# Minibinder design review: PqqD

The target is coenzyme PQQ synthesis protein D (PqqD) from Acetobacteraceae.

Target sequence: MRHSRAPGLRLRPVPELGACLAYTPAAPRLHQLNATAWLILELVDGRDDTALEAAFFERTTPALNAETARQTLEAGLADLRAGGLLQRIPFPECLP

Starting binder sequence: QSNAEVLNMVFGIDGNPNSNVEEFTVKELLELWKKIENLPDSYLRSAVSMLFHMLAFLKEMAPKEDREKEKDPYEELLKAAEKARKRLQ

All structures and binding changes described here are computed predictions, not experimental observations.

## A56R, L58A and D66L

With A56R, L58A and D66L, the binder is predicted to bind much more weakly than the starting sequence, which remains the reference. In binder helix 3, alanine gives up the contacts L58 makes with target Y23 and L30, while R56 brings a positive charge near target R12. In helix 4, leucine cannot keep the hydrogen bond from D66 to target Y23. Repulsion, lost packing and the missing bond could all contribute.

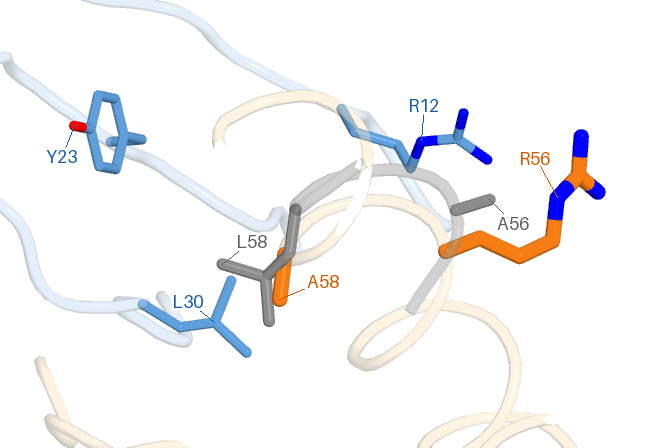
L58A and A56R near target R12, Y23 and L30, with old side chains in gray, new ones in orange and target residues in blue. Each close-up shows one of several predicted models, with close polar atoms joined by dashes; the discussion ignores those that don't recur across predictions.

## F11L, F57D and M61V

Combining F11L, F57D and M61V makes binding far less likely, by the model. In the reference, binder F57 lies against target R10, L11, R12, L21, A22, Y23 and L30, M61 meets target R10 and Y23, and F11 grazes target Q32. The variant cannot be placed reliably, so its contacts are unknown. Putting aspartate into the largely nonpolar site of F57 is a plausible cause, though it is not tested alone.

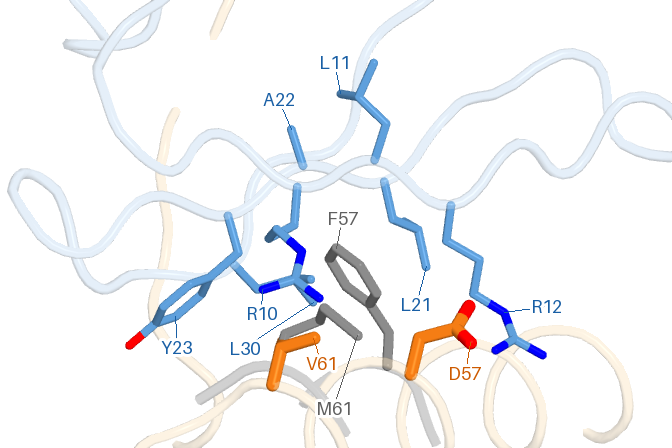
F57D and M61V, overlaid on the reference pose, with target R10, R12, L21, Y23 and L30.

## E28L, S46H and D66E

The set E28L, S46H and D66E is predicted to be very harmful. Leucine removes the salt bridge from binder helix 2 to target R29, and E66 does not retain the hydrogen bond to target Y23. H46 in helix 3 gains contact with target L17, but binder E23 loses its bond to target H31 and binder M50 parts from target V14. These losses seem to outweigh the gain.

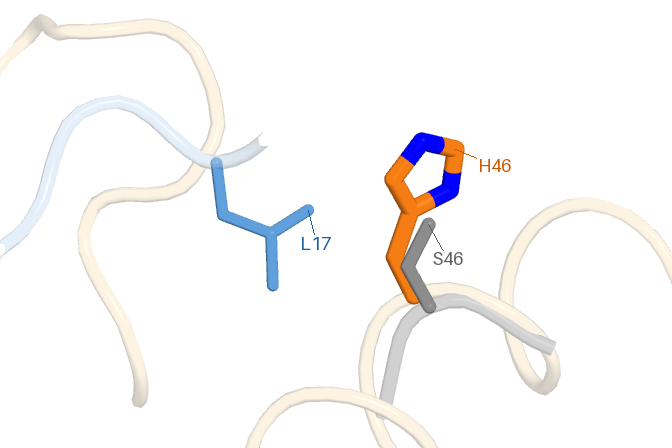
S46H beside target L17.

## M61V

M61V alone is predicted to be helpful, and this design becomes the reference. Near the end of helix 3, valine keeps methionine's contacts with target R10 and Y23. Binder E60 gains a salt bridge to target R10, and binder N20 adds a backbone-mediated hydrogen bond to target D79. The shorter side chain may cover the same patch while leaving the arginine room to pair with E60.

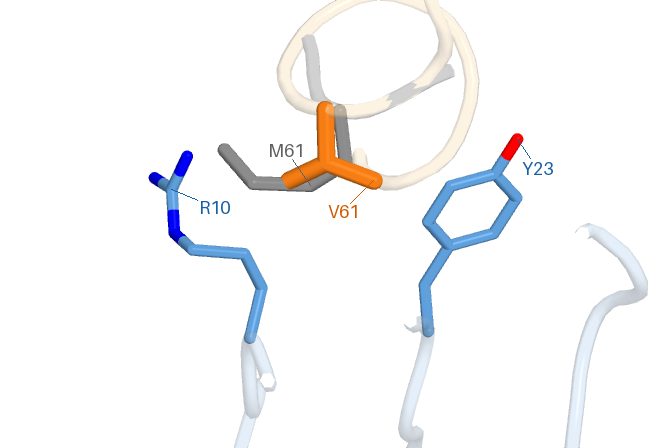
M61V with target R10 and Y23.

## N20K, E23S and S49K

Together, N20K, E23S and S49K are predicted to be harmless, with no gain to carry forward. Lysine at loop position 20 keeps the backbone pairing with target N34 but loses target G76 and D79. On the binder strand, S23 trades the salt bridge to target R29 for a backbone-mediated hydrogen bond and still bonds to target H31. Position 49 stays marginal to target L17. New contacts from binder P17, N18 and S19 to target T36, N34 and A37, respectively, may offset the losses.

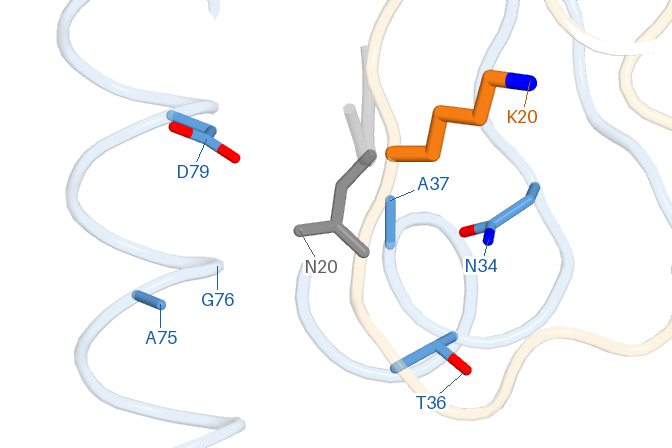
N20K among target N34, T36, A37, G76 and D79.

## L29W

The L29W design is predicted to bind much more weakly than the reference. Leucine at this helix 2 position only brushes target L30, whereas tryptophan rests against it, and binder M50 gains contact with target L21. The added contacts do not explain the result. One possibility is that the bulky ring disturbs the binder's own packing.

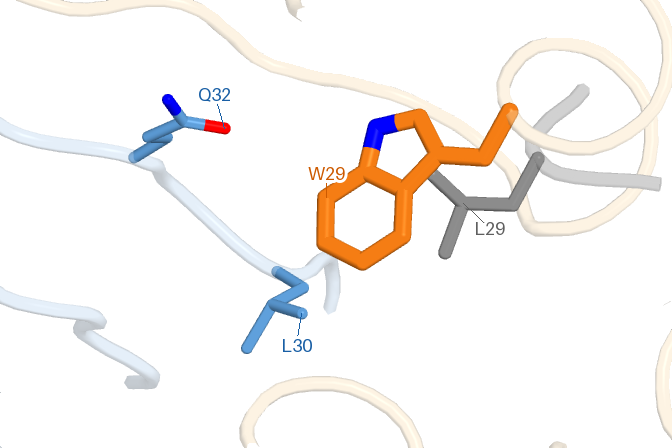
L29W near target L30 and Q32.

## E23D, M50L and D66E

E23D, M50L and D66E leave the binder about as likely to bind, by the model, and the reference stands. D23 preserves the salt bridge to target R29 and adds a backbone-mediated bond to it, but loses the hydrogen bond to target H31. L50 in helix 3 holds target L17 while letting go of V14. Position 66 exchanges its bond to target Y23 for contact with target P28. Each mutation conserves charge or hydrophobicity, which may be why the set is tolerated.

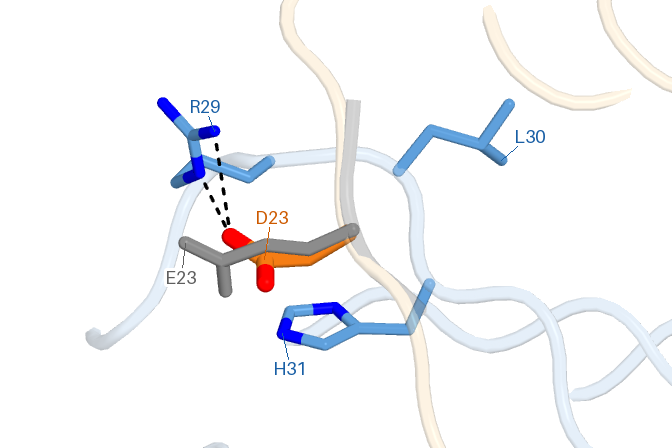
E23D alongside target R29, L30 and H31.

## S19L, N20L and F24M

Much weaker binding is predicted for S19L, N20L and F24M. Binder L19 reaches target T36, T72 and G76, but L20 loses the hydrogen bonds that asparagine makes with target N34 and D79, including the backbone pairing that lysine retains. This suggests a displaced loop. M24 keeps the strand's backbone bond to target L30, although removing the aromatic ring may carry a separate cost.

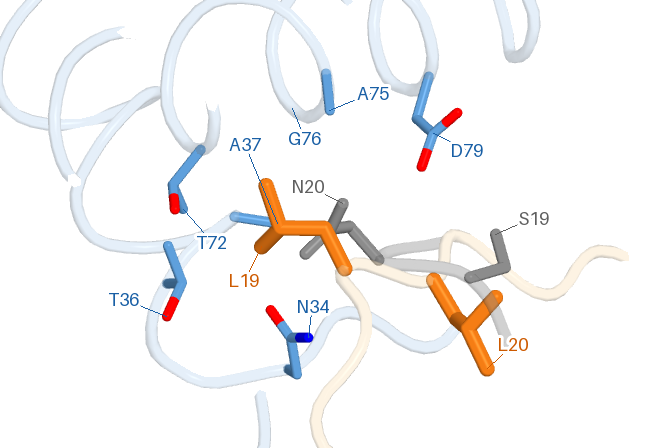
N20L and S19L near target N34, T36, T72, G76 and D79.

## V61K

V61K is predicted to be harmful. Lysine still touches target R10, but places like charges together and no longer contacts target Y23. The salt bridge from binder E60 to target R10 also disappears. A positive side chain appears poorly suited to a spot where the binder otherwise offers this arginine a nonpolar surface and an acidic partner.

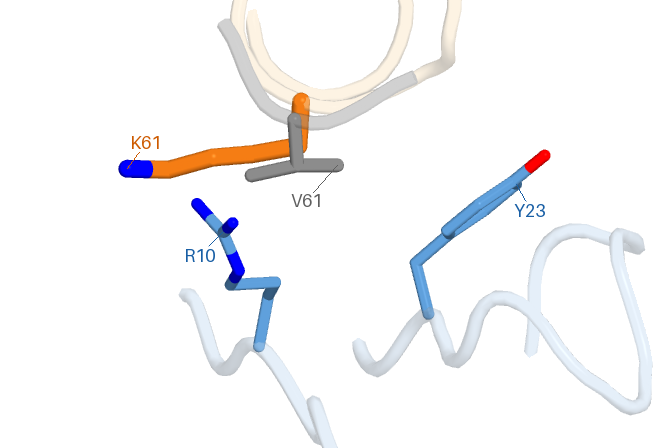
V61K with target R10 and Y23.

## V61L

With V61L, the design is less likely to bind, by the model, so valine stays. Leucine contacts target R10 and Y23 just as valine does, leaving no change of partners to explain the drop. Since methionine also trails valine, the site may prefer a compact, beta-branched side chain to a longer hydrophobic one.

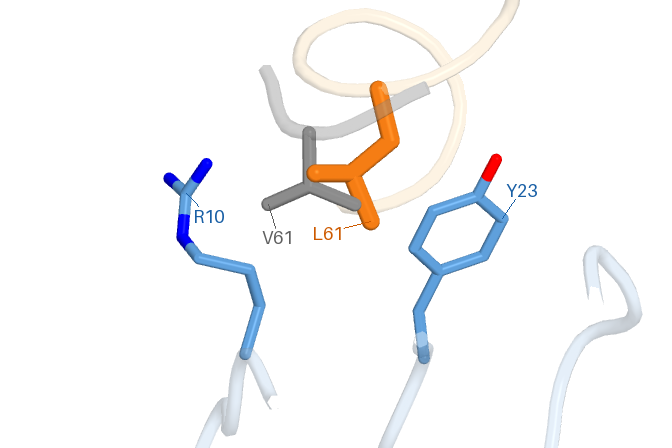
V61L with target R10 and Y23.

## E23D, F24Y and L29V

The combination of E23D, F24Y and L29V is predicted to be strongly harmful. D23 keeps the salt bridge to target R29 without the hydrogen bond to target H31. Y24 retains its backbone bond to target L30, which position 29 still only skims. Farther away, binder A62, P63 and D66 all lose target Y23. Because E23D is tolerated in an earlier combination, suspicion falls on F24Y or L29V, which might shift how the binder's helices sit.

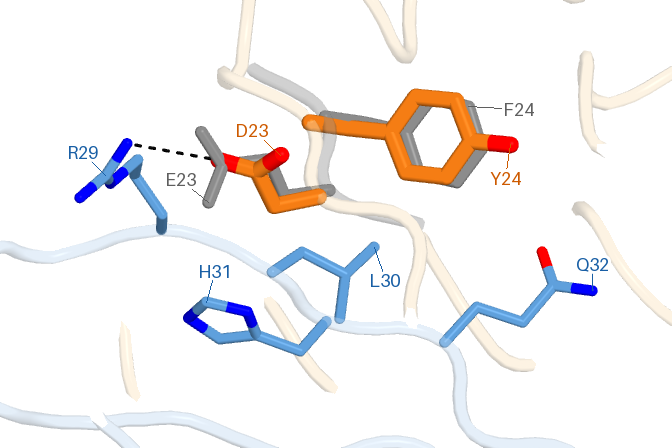
E23D and F24Y along target R29, L30, H31 and Q32.

## M54K

M54K makes the design far less likely to bind, by the model. Methionine extends from helix 3 onto the hydrophobic pair of target L21 and L30. Lysine keeps the first, loses the second and forms a hydrogen bond to target Q32. That bond probably cannot repay the cost of drawing a charged group out of water onto a nonpolar surface.

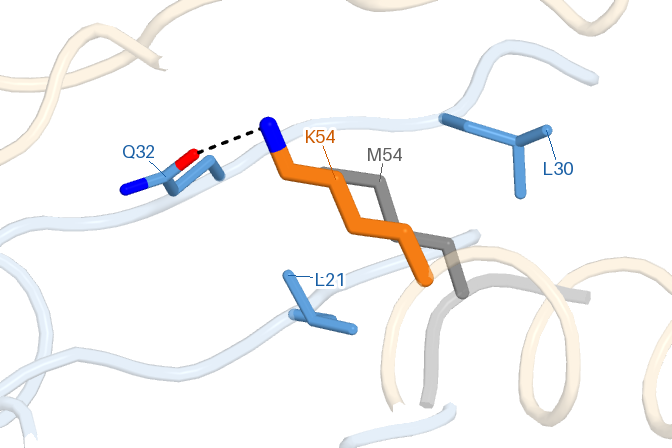
M54K near target L21, L30 and Q32.

## E22Y, L58H and D66E

A design carrying E22Y, L58H and D66E is predicted to bind more tightly, and all three join M61V in the reference. On the binder strand, Y22 keeps the backbone bond to target Q32. H58 retains target L30 but leaves Y23, and position 66 moves from target Y23 to P28. Binder T25 gains contact with target R29, while binder H53 loses its packing against target R12.

These exchanges give no clear explanation, and no single mutation can be credited. Tyrosine's preference for strands might help, but that is an inference from general chemistry.

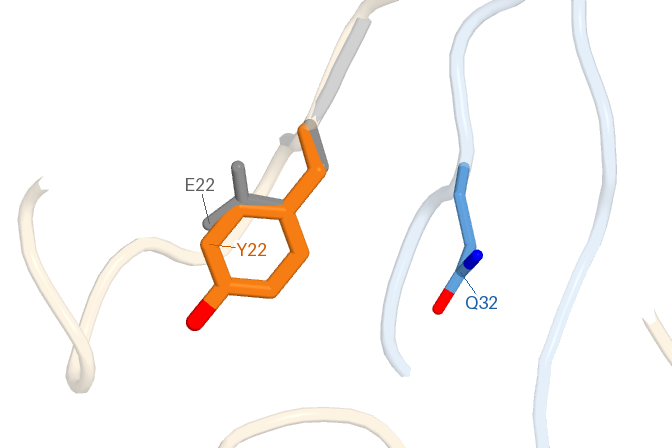
E22Y beside target Q32.

## E23D, F24I and E66D

Against the new reference, E23D, F24I and E66D are predicted to weaken binding. The shorter D23 keeps its salt bridge to target R29 but again lacks the hydrogen bond to target H31. I24 preserves the backbone bond to target L30, and D66 returns from target P28 to Y23. Restoring that hydrogen bond is evidently not enough, and the cost could lie with any of the three mutations.

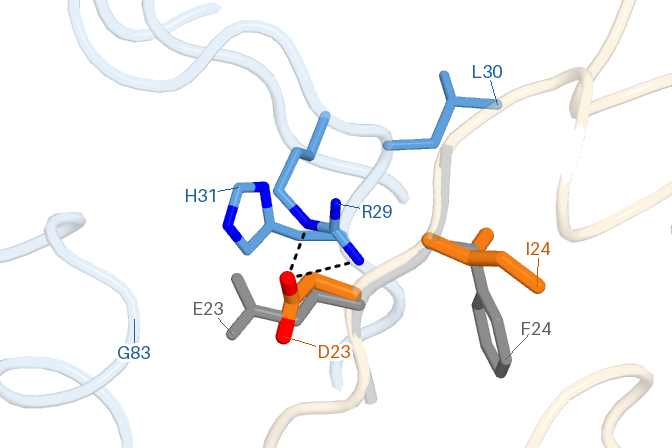
E23D and F24I near target R29, L30, H31 and G83.

## V21L, L29V and S46M

By the model, binding is much less likely with V21L, L29V and S46M. Leucine at strand position 21 meets the same target residues as valine: H31, L33, D79 and L80. Binder M46 gains target L17, V29 loses a marginal touch with target L30, and binder A62 separates from target Y23. Such modest changes hardly account for so large a drop. Crowding at position 21 or poorer internal packing at 29 are possible causes.

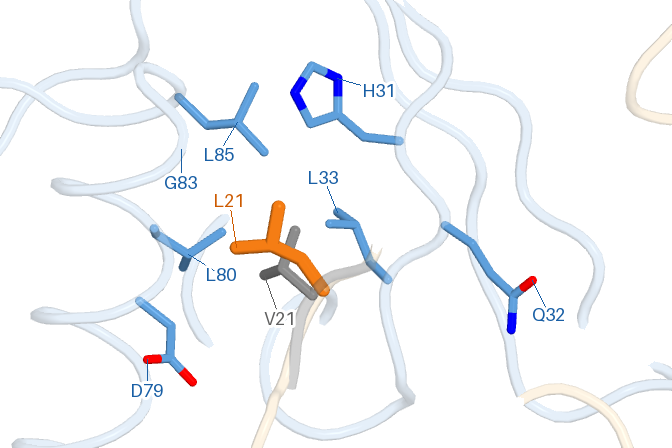
V21L among target H31, L33, D79, L80 and L85.

## M50Y

On its own, M50Y is predicted to be very harmful. In the current reference, methionine spans target V14, L17, L21 and Q32. Tyrosine adds a hydrogen bond to target Q32 but loses V14, and binder A62 loses target Y23. Given that leucine also gives up V14 in a tolerated combination, the likelier problem is fitting a large, rigid ring where an aliphatic chain sits.

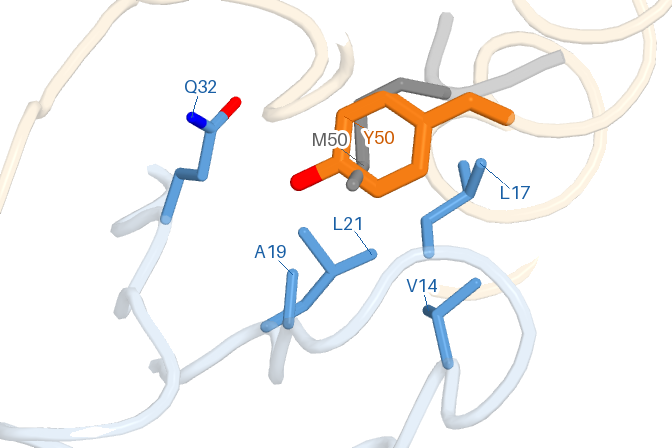
M50Y with target V14, L17, A19, L21 and Q32.

## L7F, Y22Q and F57L

The design with L7F, Y22Q and F57L is predicted to bind far more weakly. In helix 1, F7 fails to keep leucine's contact with target L17, while Q22 maintains the backbone bond to target Q32. L57 still meets target R12, L21, A22, Y23 and L30 but no longer reaches R10 or L11. Leucine may underfill the phenylalanine site, although the other mutations could share the blame.

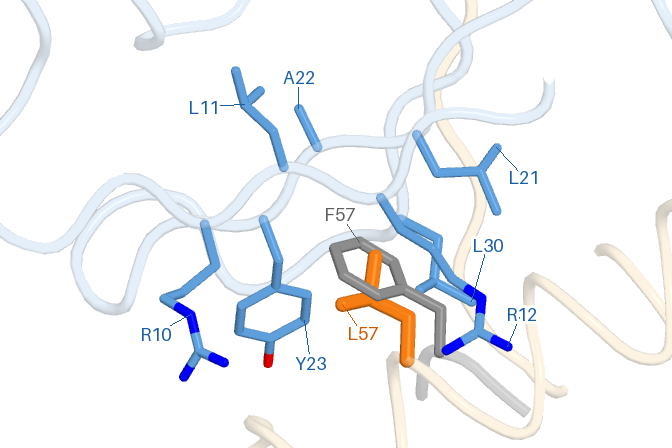
F57L among target R10, L11, R12, L21, A22, Y23 and L30.

## V21D, L29V and F57S

V21D, L29V and F57S together leave the design far less likely to bind, by the model. No dependable bound arrangement emerges, so only the old contacts offer clues. Aspartate would put a negative charge where binder V21 meets target L33, L80 and the acidic D79. Serine removes the broad ring contact of binder F57, and V29 shortens a side chain near target L30. Disrupting two hydrophobic anchors at once is a plausible explanation.

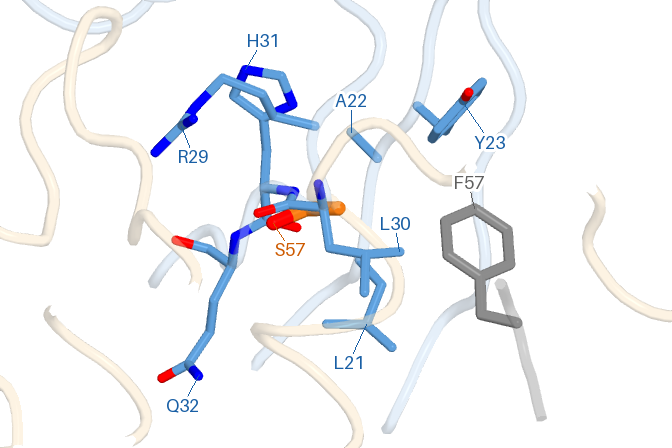
F57S, overlaid on the reference pose, near target L21, A22, Y23 and L30.

## E22Y, L58H, M61V and D66E in the full complex

The best design overall carries E22Y, L58H, M61V and D66E, and is predicted to bind much more tightly than the start, with a confidently modelled interface.

Final binder sequence: QSNAEVLNMVFGIDGNPNSNVYEFTVKELLELWKKIENLPDSYLRSAVSMLFHMLAFHKEVAPKEEREKEKDPYEELLKAAEKARKRLQ

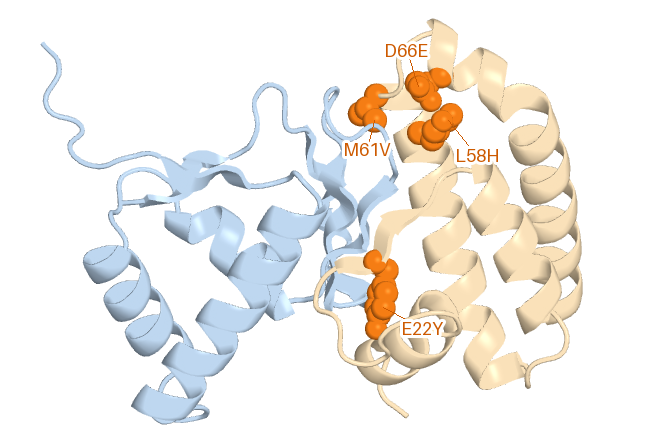
The final complex, with the target in pale blue, the binder in pale orange and side chains that differ from the start as orange spheres.

## What the predictions favor for PqqD

The predictions favor a binder loop and strand whose backbone, at positions 20, 22 and 24, pairs with target N34, Q32 and L30. The preferred design has a polar residue at 20, valine at 21 against target L33 and L80, and aromatic residues at 22 and 24. Binder E23 and E28 complement target R29, though serine or aspartate at 23 is tolerated in some combinations. Binder F24 and L29 are worth keeping, since every design replacing either fares worse, although only L29W is tested alone.

Helix 3 supplies the main hydrophobic surface. The model favors methionine, or possibly leucine, at 50 near target L17, methionine at 54 over target L21 and L30, and phenylalanine at 57 in the broad site between target R10 and L30. Compact valine is preferred at 61, beside an acidic E60 that pairs with target R10 and R12. The benefit of binder Y22, H58 and E66 is supported only as a group.

The predictions argue against lysine at 54 or 61, longer chains at 61, bulky rings at 29 or 50 and, on evidence from combined mutations, smaller or polar residues at 57. An added contact or hydrogen bond is not enough to favor a side chain whose size or charge suits its site poorly.